Reading a nanobody interface with a YCII-related protein

The target is a YCII-related domain-containing protein from Micrococcales, and the sequence used here may be a single domain of it. The site consists mostly of strands, with neighboring loops and one side of a helix, and it mixes hydrophobic residues with acidic ones.

Target sequence: MTTYAVTYVYDARSAERDTHRPAHRGFLAGLYAAGVLLASGPVADGDMQGALLIIEAGSAEKVAAILDTDPFAVNDLVADRAITEWAVVFGPWSS

Starting nanobody: QLQLVESGGGLVQPGGSLRLSCEASGFTVGLYRTGWYRQAPGKQRELVAYIIFKDRTKYADSVKGRFTISRDNAKNTVYLQMNSLRPEDTAIYYCAKDSGYSLSLRYDYWGKGTPVTVSS

Predicted structure:
Amino acid sequence: MTTYAVTYVYDARSAERDTHRPAHRGFLAGLYAAGVLLASGPVADGDMQGALLIIEAGSAEKVAAILDTDPFAVNDLVADRAITEWAVVFGPWSS
Amino acid sequence: QLQLVESGGGLVQPGGSLRLSCEASGFTVGLYRTGWYRQAPGKQRELVAYIIFKDRTKYADSVKGRFTISRDNAKNTVYLQMNSLRPEDTAIYYCAKDSGYSLSLRYDYWGKGTPVTVSS
């Protein structure tokens, strides 16, 4: 099992994201309960809005397959996504 | 280990075409943001094109309509098709991998480059 940092980048459609946010949060809550999602939260960088998700899975391809079912992804509300292997040095899940 | 190996550069006449390849290892190109940059002698490295999630692309204004970026996930390779080449396209072309950690593109690894010369 490997830890991945996933970056979501959003476009300007905040109202449409708000419509789908309850389902998105339910999806993430399910992943958290299963131990797949370790952490998540919104991120801002100037005018850019997005999210960081910390996911444990067997491969980056498996992370992608899981997140393709995110209600935000299903509704085409994720403008860009990157999946980066992350070697945890310090933190509650560090090895 | 991460590697980006560019190939396909060479000498070509104005109006000609070249196809550059960037074969990646140590990461999956379809899951990262990848781009082509170029550097002419005495100039700063500049963006040529990038490809991101869902094959969305962006091009520098100077190459729009002439260059096409694409990728083949099965071969773990990113391509740059360069058509209607001009002397000002002469440069070393670099493939670059984005860090994946920021909302903006922040390239953290670069290939060694492949030289392209456009002259008569």

All structures and binding outcomes described here come from computation, and none has been measured. Residues are numbered sequentially along each chain, not by an antibody scheme.

The nanobody begins with its three binding loops on the target. CDR1 lies by target A60, E61, I83 and T84 and reaches D80, CDR2 lies along target D76 to R81, and CDR3 extends from target T84 past T7 to the stretch from V43 to G50. Each mutant is made from and compared with the baseline, meaning the best design so far.

What happens when CDR2 takes the changes F53Y/R56M? Predicted affinity decreases. In the baseline, binder F53 rests against target V78, D80 and R81, while binder R56 forms a salt bridge with target D76 and hydrogen bonds to the backbone of V78 and A79. The mutant cannot be placed reliably. Methionine cannot supply arginine's polar contacts, which is a plausible cause, though the added hydroxyl at 53 may also matter.

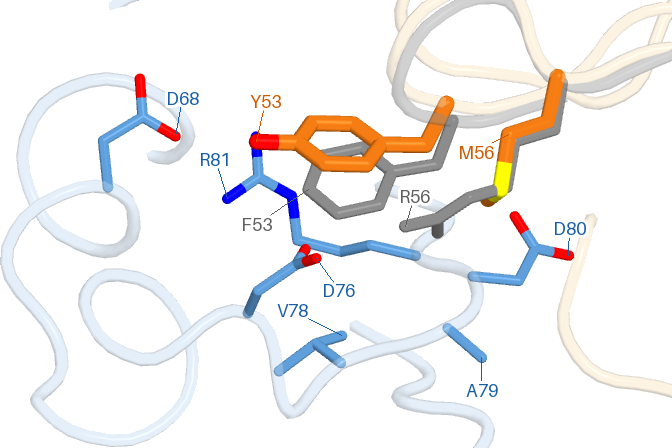
F53Y/R56M is overlaid on the baseline pose, with old side chains in gray, new ones in orange and target residues, including D76, V78, D80 and R81, in blue. Here and below, any dashes link polar atoms that lie close in one sampled model; only those that persist from model to model count as bonds in the text.

How does the smaller side chain of L31V fare in CDR1? The calculation disfavors it. Binder L31 touches A60 and E61 on the target helix, and valine may be too short to do the same, although the mutant's position is too uncertain to tell.

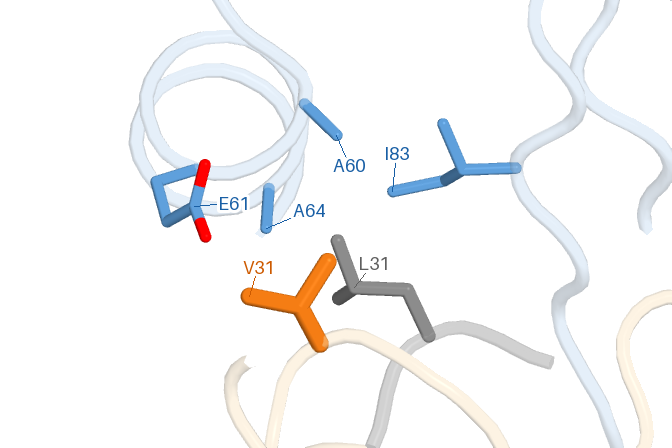
L31V is shown beside target A60, E61, A64 and I83.

What if two CDR3 serines become glycine, in S99G/S102G? Computed binding goes down. Binder S99 has a backbone hydrogen bond to target T84, and binder S102 only grazes target T7. No dependable pose emerges for the mutant. Glycine can still make backbone bonds, so the cost may come from a floppier loop.

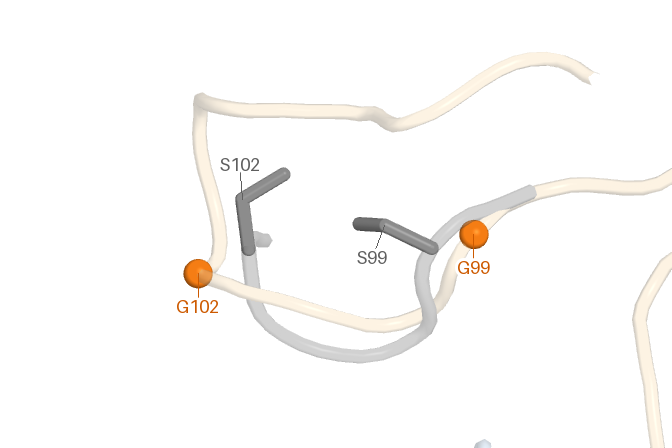
S99G/S102G is shown with no target residue near enough to draw.

Does an acid suit CDR2, as in F53D? This mutant is predicted to bind worse, and its placement is unresolved. It removes the ring lying on target V78, D80 and R81 and would put a negative charge near D80, so lost packing and repulsion are both likely contributors.

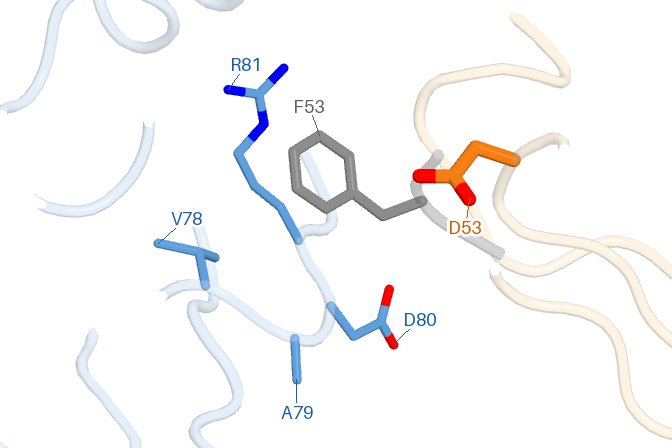
F53D is laid onto the baseline pose near target V78, A79, D80 and R81.

What comes of the neighboring CDR1 changes L31Y/Y32H? Predicted affinity increases, and this mutant becomes the baseline. Binder Y31 keeps the contacts with target A60 and E61, extends to A64 and I83, and makes a backbone-to-backbone hydrogen bond with I83. Binder H32, like the tyrosine before it, bonds to the backbone of target I83 and leans on T84. Elsewhere, binder L103 loses touch with target V9. The broader packing at 31 looks helpful, but this comparison cannot divide the credit.

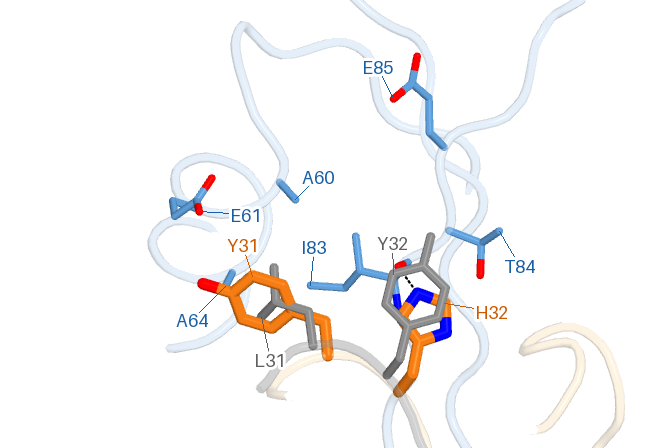
L31Y/Y32H is shown with target A60, E61, A64, I83, T84 and E85.

How do charges in CDR2 and CDR3 fare, with F53E/S102K? The pair is predicted to be damaging. Binder F53 had offered ring packing and a backbone hydrogen bond to target D80, whereas binder S102 hardly met the target. Without a trustworthy pose the cause is uncertain, but glutamate near D80 may suffer as aspartate did.

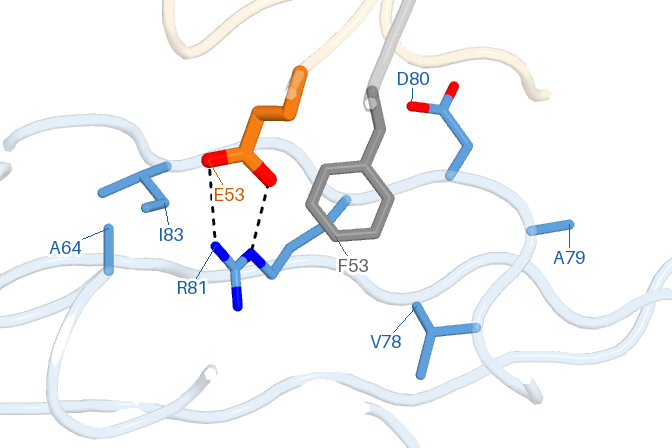
F53E is shown among target residues including V78, D80 and R81.

What if H32Y restores tyrosine in CDR1 while Y31 stays? Computed binding drops steeply, and the mutant has no well-defined pose. This single change shows that the calculation strongly prefers histidine alongside binder Y31. The contacts do not explain why, since both residues have been modelled bonding to target I83 and touching T84. Perhaps adjacent tyrosines are hard to accommodate.

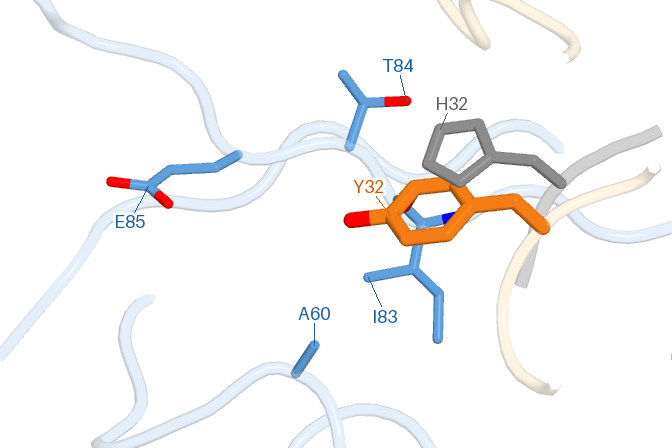
H32Y is shown beside target A60, I83, T84 and E85.

What does L103N/S104A do in CDR3? It is strongly disfavored by the calculation. Binder L103 nestles among target V43, A44, D45, M48, Q49 and G50, while binder S104 merely brushes D45 and M48. The mutant cannot be positioned with confidence. Polar asparagine is probably a poor substitute on this partly hydrophobic patch, though its effect is not separated from the alanine's.

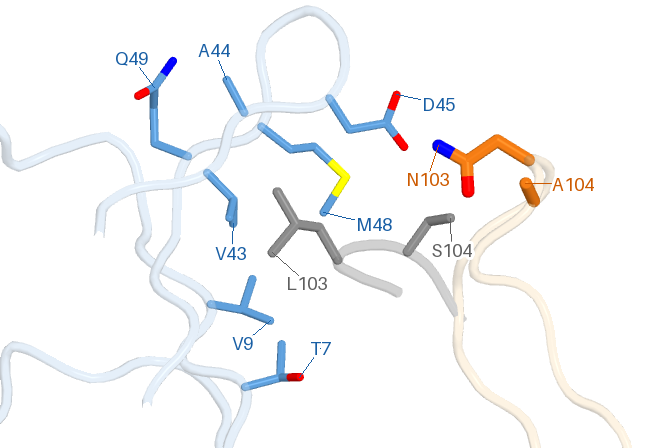
L103N/S104A is overlaid on the baseline pose near target V43, A44, D45, M48 and Q49.

How does exchanging a CDR3 ring for a branched chain, Y101L, turn out? Predicted affinity increases greatly, and the change joins the baseline. Binder Y101 lay against target A5 and T84, whereas leucine touches only T84, so the contacts do not account for the gain. One possibility is that a smaller hydrophobic side chain lets the loop settle more comfortably.

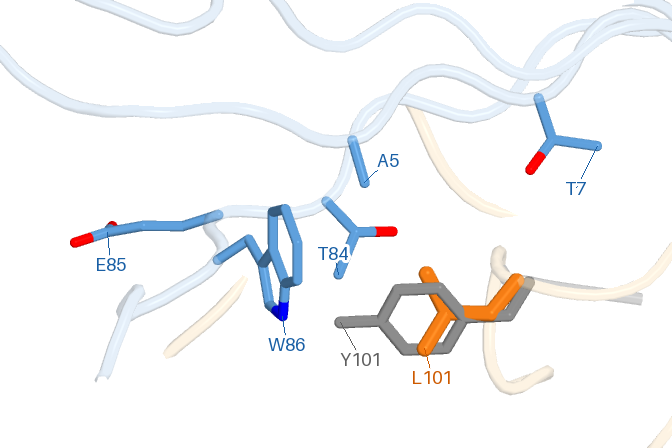
Y101L is shown with target A5, T7, T84, E85 and W86.

What follows from R33Y/I52K, which takes a positive charge from CDR1 and adds one to CDR2? The mutant is predicted to bind far worse. Binder R33 and I52 both press on target D80, and the arginine forms a salt bridge with it. There is no reliable model of the new contacts, but lysine at 52 apparently cannot make up for disturbing this arrangement.

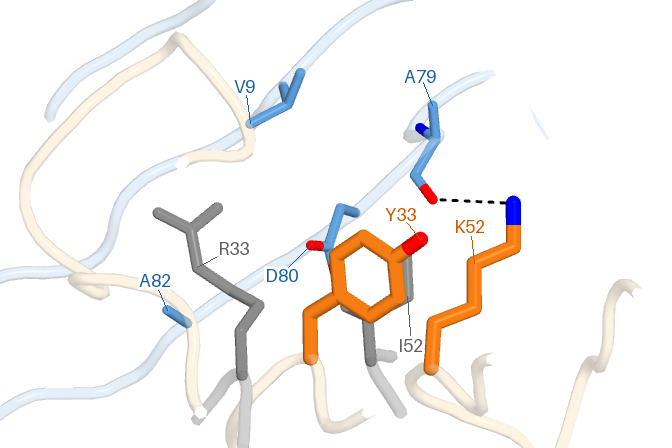
R33Y/I52K is shown near target V9, A79, D80 and A82.

What about larger side chains in CDR2 and CDR3, with F53W/S104R? The pair is predicted to be advantageous, and both changes are carried forward. Binder W53 covers target V78, D80 and R81 as phenylalanine did, with a backbone hydrogen bond to D80 that F53 also showed in an earlier baseline. Where serine made only glancing contact, binder R104 lies along target D45 and M48, bonds to the D45 backbone and forms salt bridges with D45 and D47. A long, positive side chain suits that acidic stretch, although neither change is tested alone.

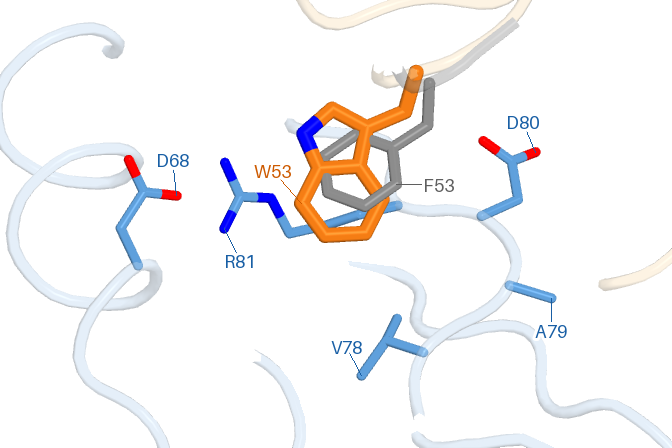
F53W is shown with target D68, V78, A79, D80 and R81.

How does the design respond to W53Q/G100M in the same two loops? Predicted affinity decreases sharply, with no convincing pose. Glutamine gives up the aromatic surface against target V78, D80 and R81. Methionine adds bulk where the backbone of binder G100 comes close enough to bond to target T7. Either could be responsible.

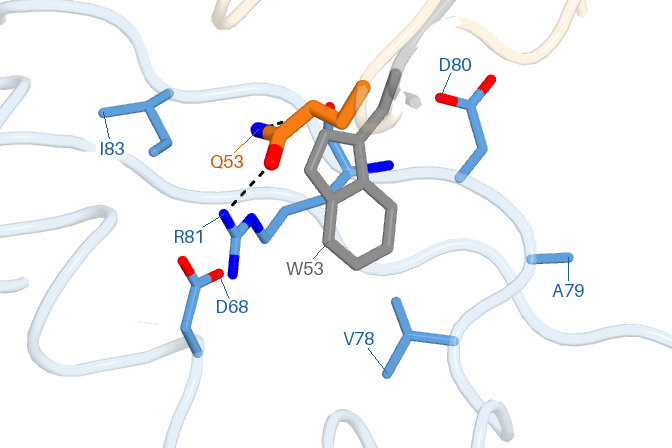
W53Q is shown among target residues including V78, D80, R81 and I83.

What does a bigger hydrophobic residue do in CDR3, with L103W? Computed binding goes down a long way. Tryptophan retains target V43 and M48 but leaves A44, D45, Q49 and G50, instead meeting T7, V9, A51 and L52 and bonding to the backbone of Y8 and A51. Next door, binder R104 loses its packing against target D45 and M48. The large ring seems to rearrange the loop's fit, a reminder that new contacts can come at a neighbor's expense.

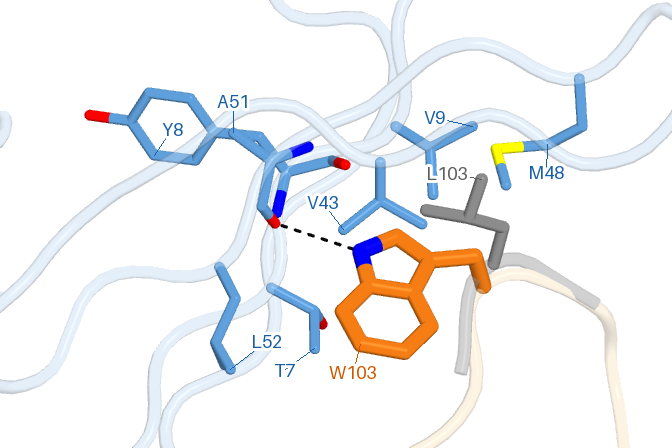
L103W is shown with target T7, Y8, V9, V43, M48, A51 and L52.

Where does Y31D/R56Q, spanning CDR1 and CDR2, lead? It is predicted to be very damaging, and the binding geometry is left uncertain. Aspartate removes the ring from the target helix and would bring like charge toward target E61. Glutamine cannot keep the salt bridge from binder R56 to target D76. Both changes plausibly worsen the match to an acidic surface.

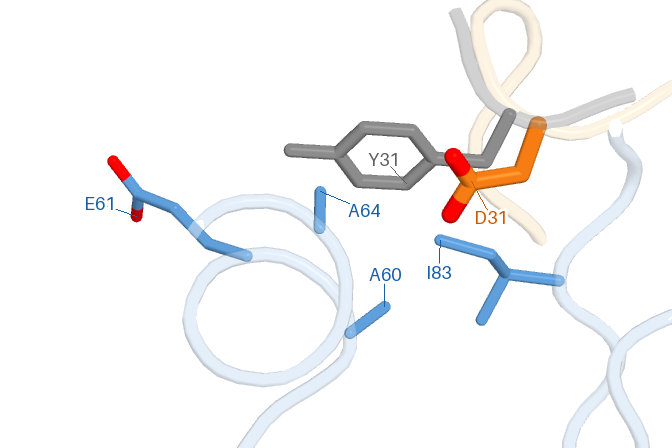
Y31D is laid onto the baseline pose beside target A60, E61, A64 and I83.

What is the effect of R56Y/S102L in CDR2 and CDR3? The calculation disfavors it heavily. Binder Y56 finds no lasting contact, so the salt bridge to target D76 and the hydrogen bond to the A79 backbone disappear. Binder L102, like serine, only skims target T7. Binder Y31 also loses target E61, and binder W53 loses its backbone bond to target D80. The contacts point toward the missing arginine, without proving it.

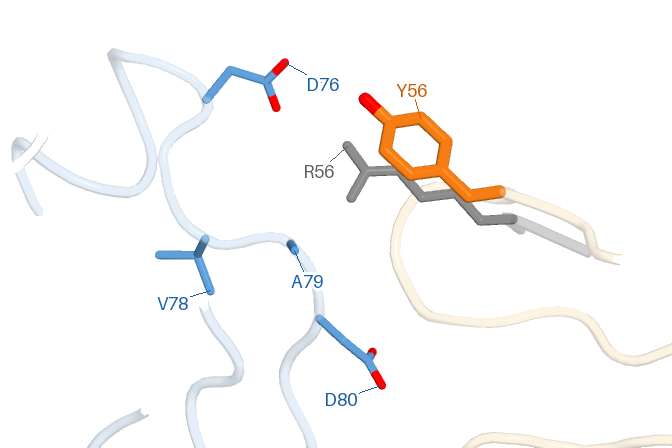
R56Y is shown with target D76, V78, A79 and D80.

How does CDR3 do with the neutral, polar pair S102T/R104N? This mutant is predicted to bind worse. Binder T102 remains at the fringe of target T7. Binder N104 still touches target M48 but lacks arginine's contacts with D45 and D47. A new hydrogen bond from binder H32 to target T84 appears not to compensate for the lost charge pairing.

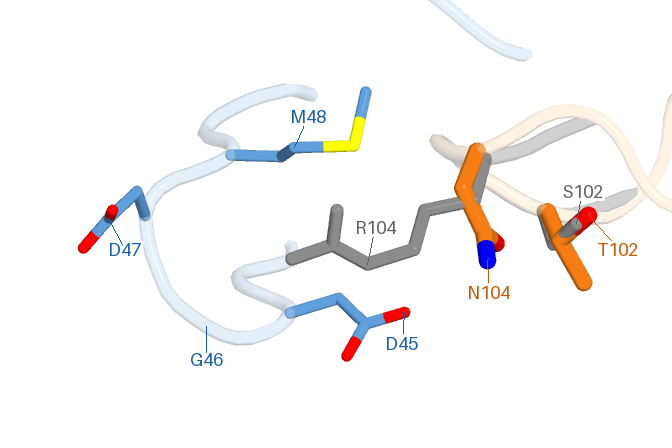
S102T/R104N is shown with target D45, G46, D47 and M48.

What happens when Y31F removes a hydroxyl from CDR1? The change is predicted to be tolerated, with computed binding about the same, and the baseline keeps tyrosine. Phenylalanine reproduces the packing against target A60, E61, A64 and I83 and the backbone bond to I83, suggesting that the hydroxyl adds little.

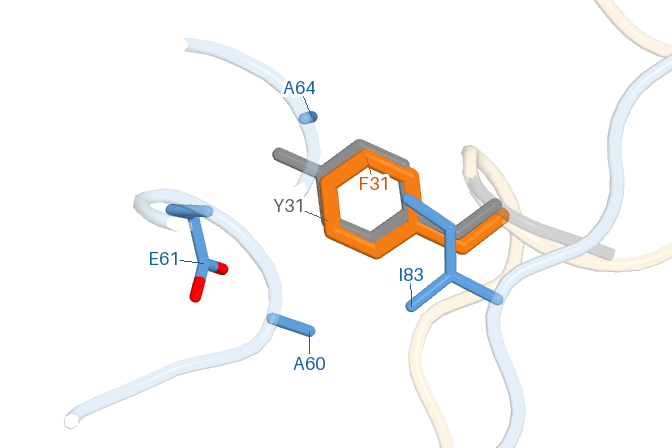
Y31F is shown beside target A60, E61, A64 and I83.

How does Y31W/L101T, in CDR1 and CDR3, compare? Predicted affinity decreases. Binder W31 holds on to target E61, A64 and I83, including the backbone bond, but loses A60. Binder T101 touches target T84 as leucine did. Tryptophan may fit the helix less neatly, or threonine may offer too little hydrophobic surface.

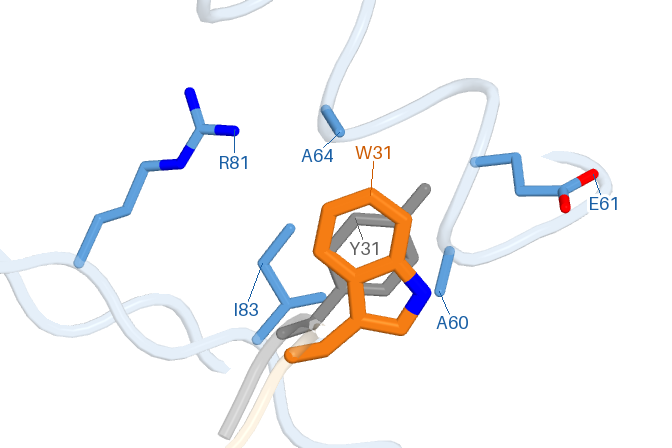
Y31W is shown with target A60, E61, A64, R81 and I83.

The best design of the series carries L31Y/Y32H/F53W/Y101L/S104R. It is predicted to bind far better than the start, and its interface is modelled with confidence.

Final sequence: QLQLVESGGGLVQPGGSLRLSCEASGFTVGYHRTGWYRQAPGKQRELVAYIIWKDRTKYADSVKGRFTISRDNAKNTVYLQMNSLRPEDTAIYYCAKDSGLSLRLRYDYWGKGTPVTVSS

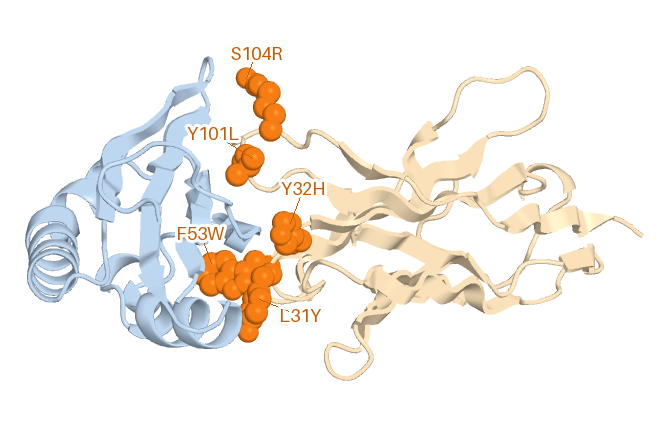
The whole final complex is shown with the target in pale blue, the binder in pale orange and the side chains that differ from the start as orange spheres.

What, then, does this target want from a binder? In CDR1, the predictions favor tyrosine or phenylalanine at 31, spanning the target helix and I83, with histidine beside it at 32. In CDR2 they favor an aromatic ring at 53 over target V78, D80 and R81, with tryptophan in the best design. In CDR3 they favor leucine over tyrosine at 101, against target T84, and leucine at 103, against the target stretch from V43 to G50. The best design also keeps glycine at 100, its backbone bonded to target T7.

Around this packing, the favored design meets the target's acids with positive side chains: binder R33, flanked by I52, at target D80, binder K54 and R56 at target D76, and binder R104 at target D45 and D47. Every mutant that replaces one of those arginines is predicted to bind worse, though each carries a second change, and K54 is never varied.

The clearest things to avoid, because the calculation disfavors them as single changes, are valine at binder position 31, tyrosine at 32 next to Y31, aspartate at 53 and tryptophan at 103. Overall, the predictions favor hydrophobic side chains sized to each patch, with positive charges placed where they can reach the target's aspartates.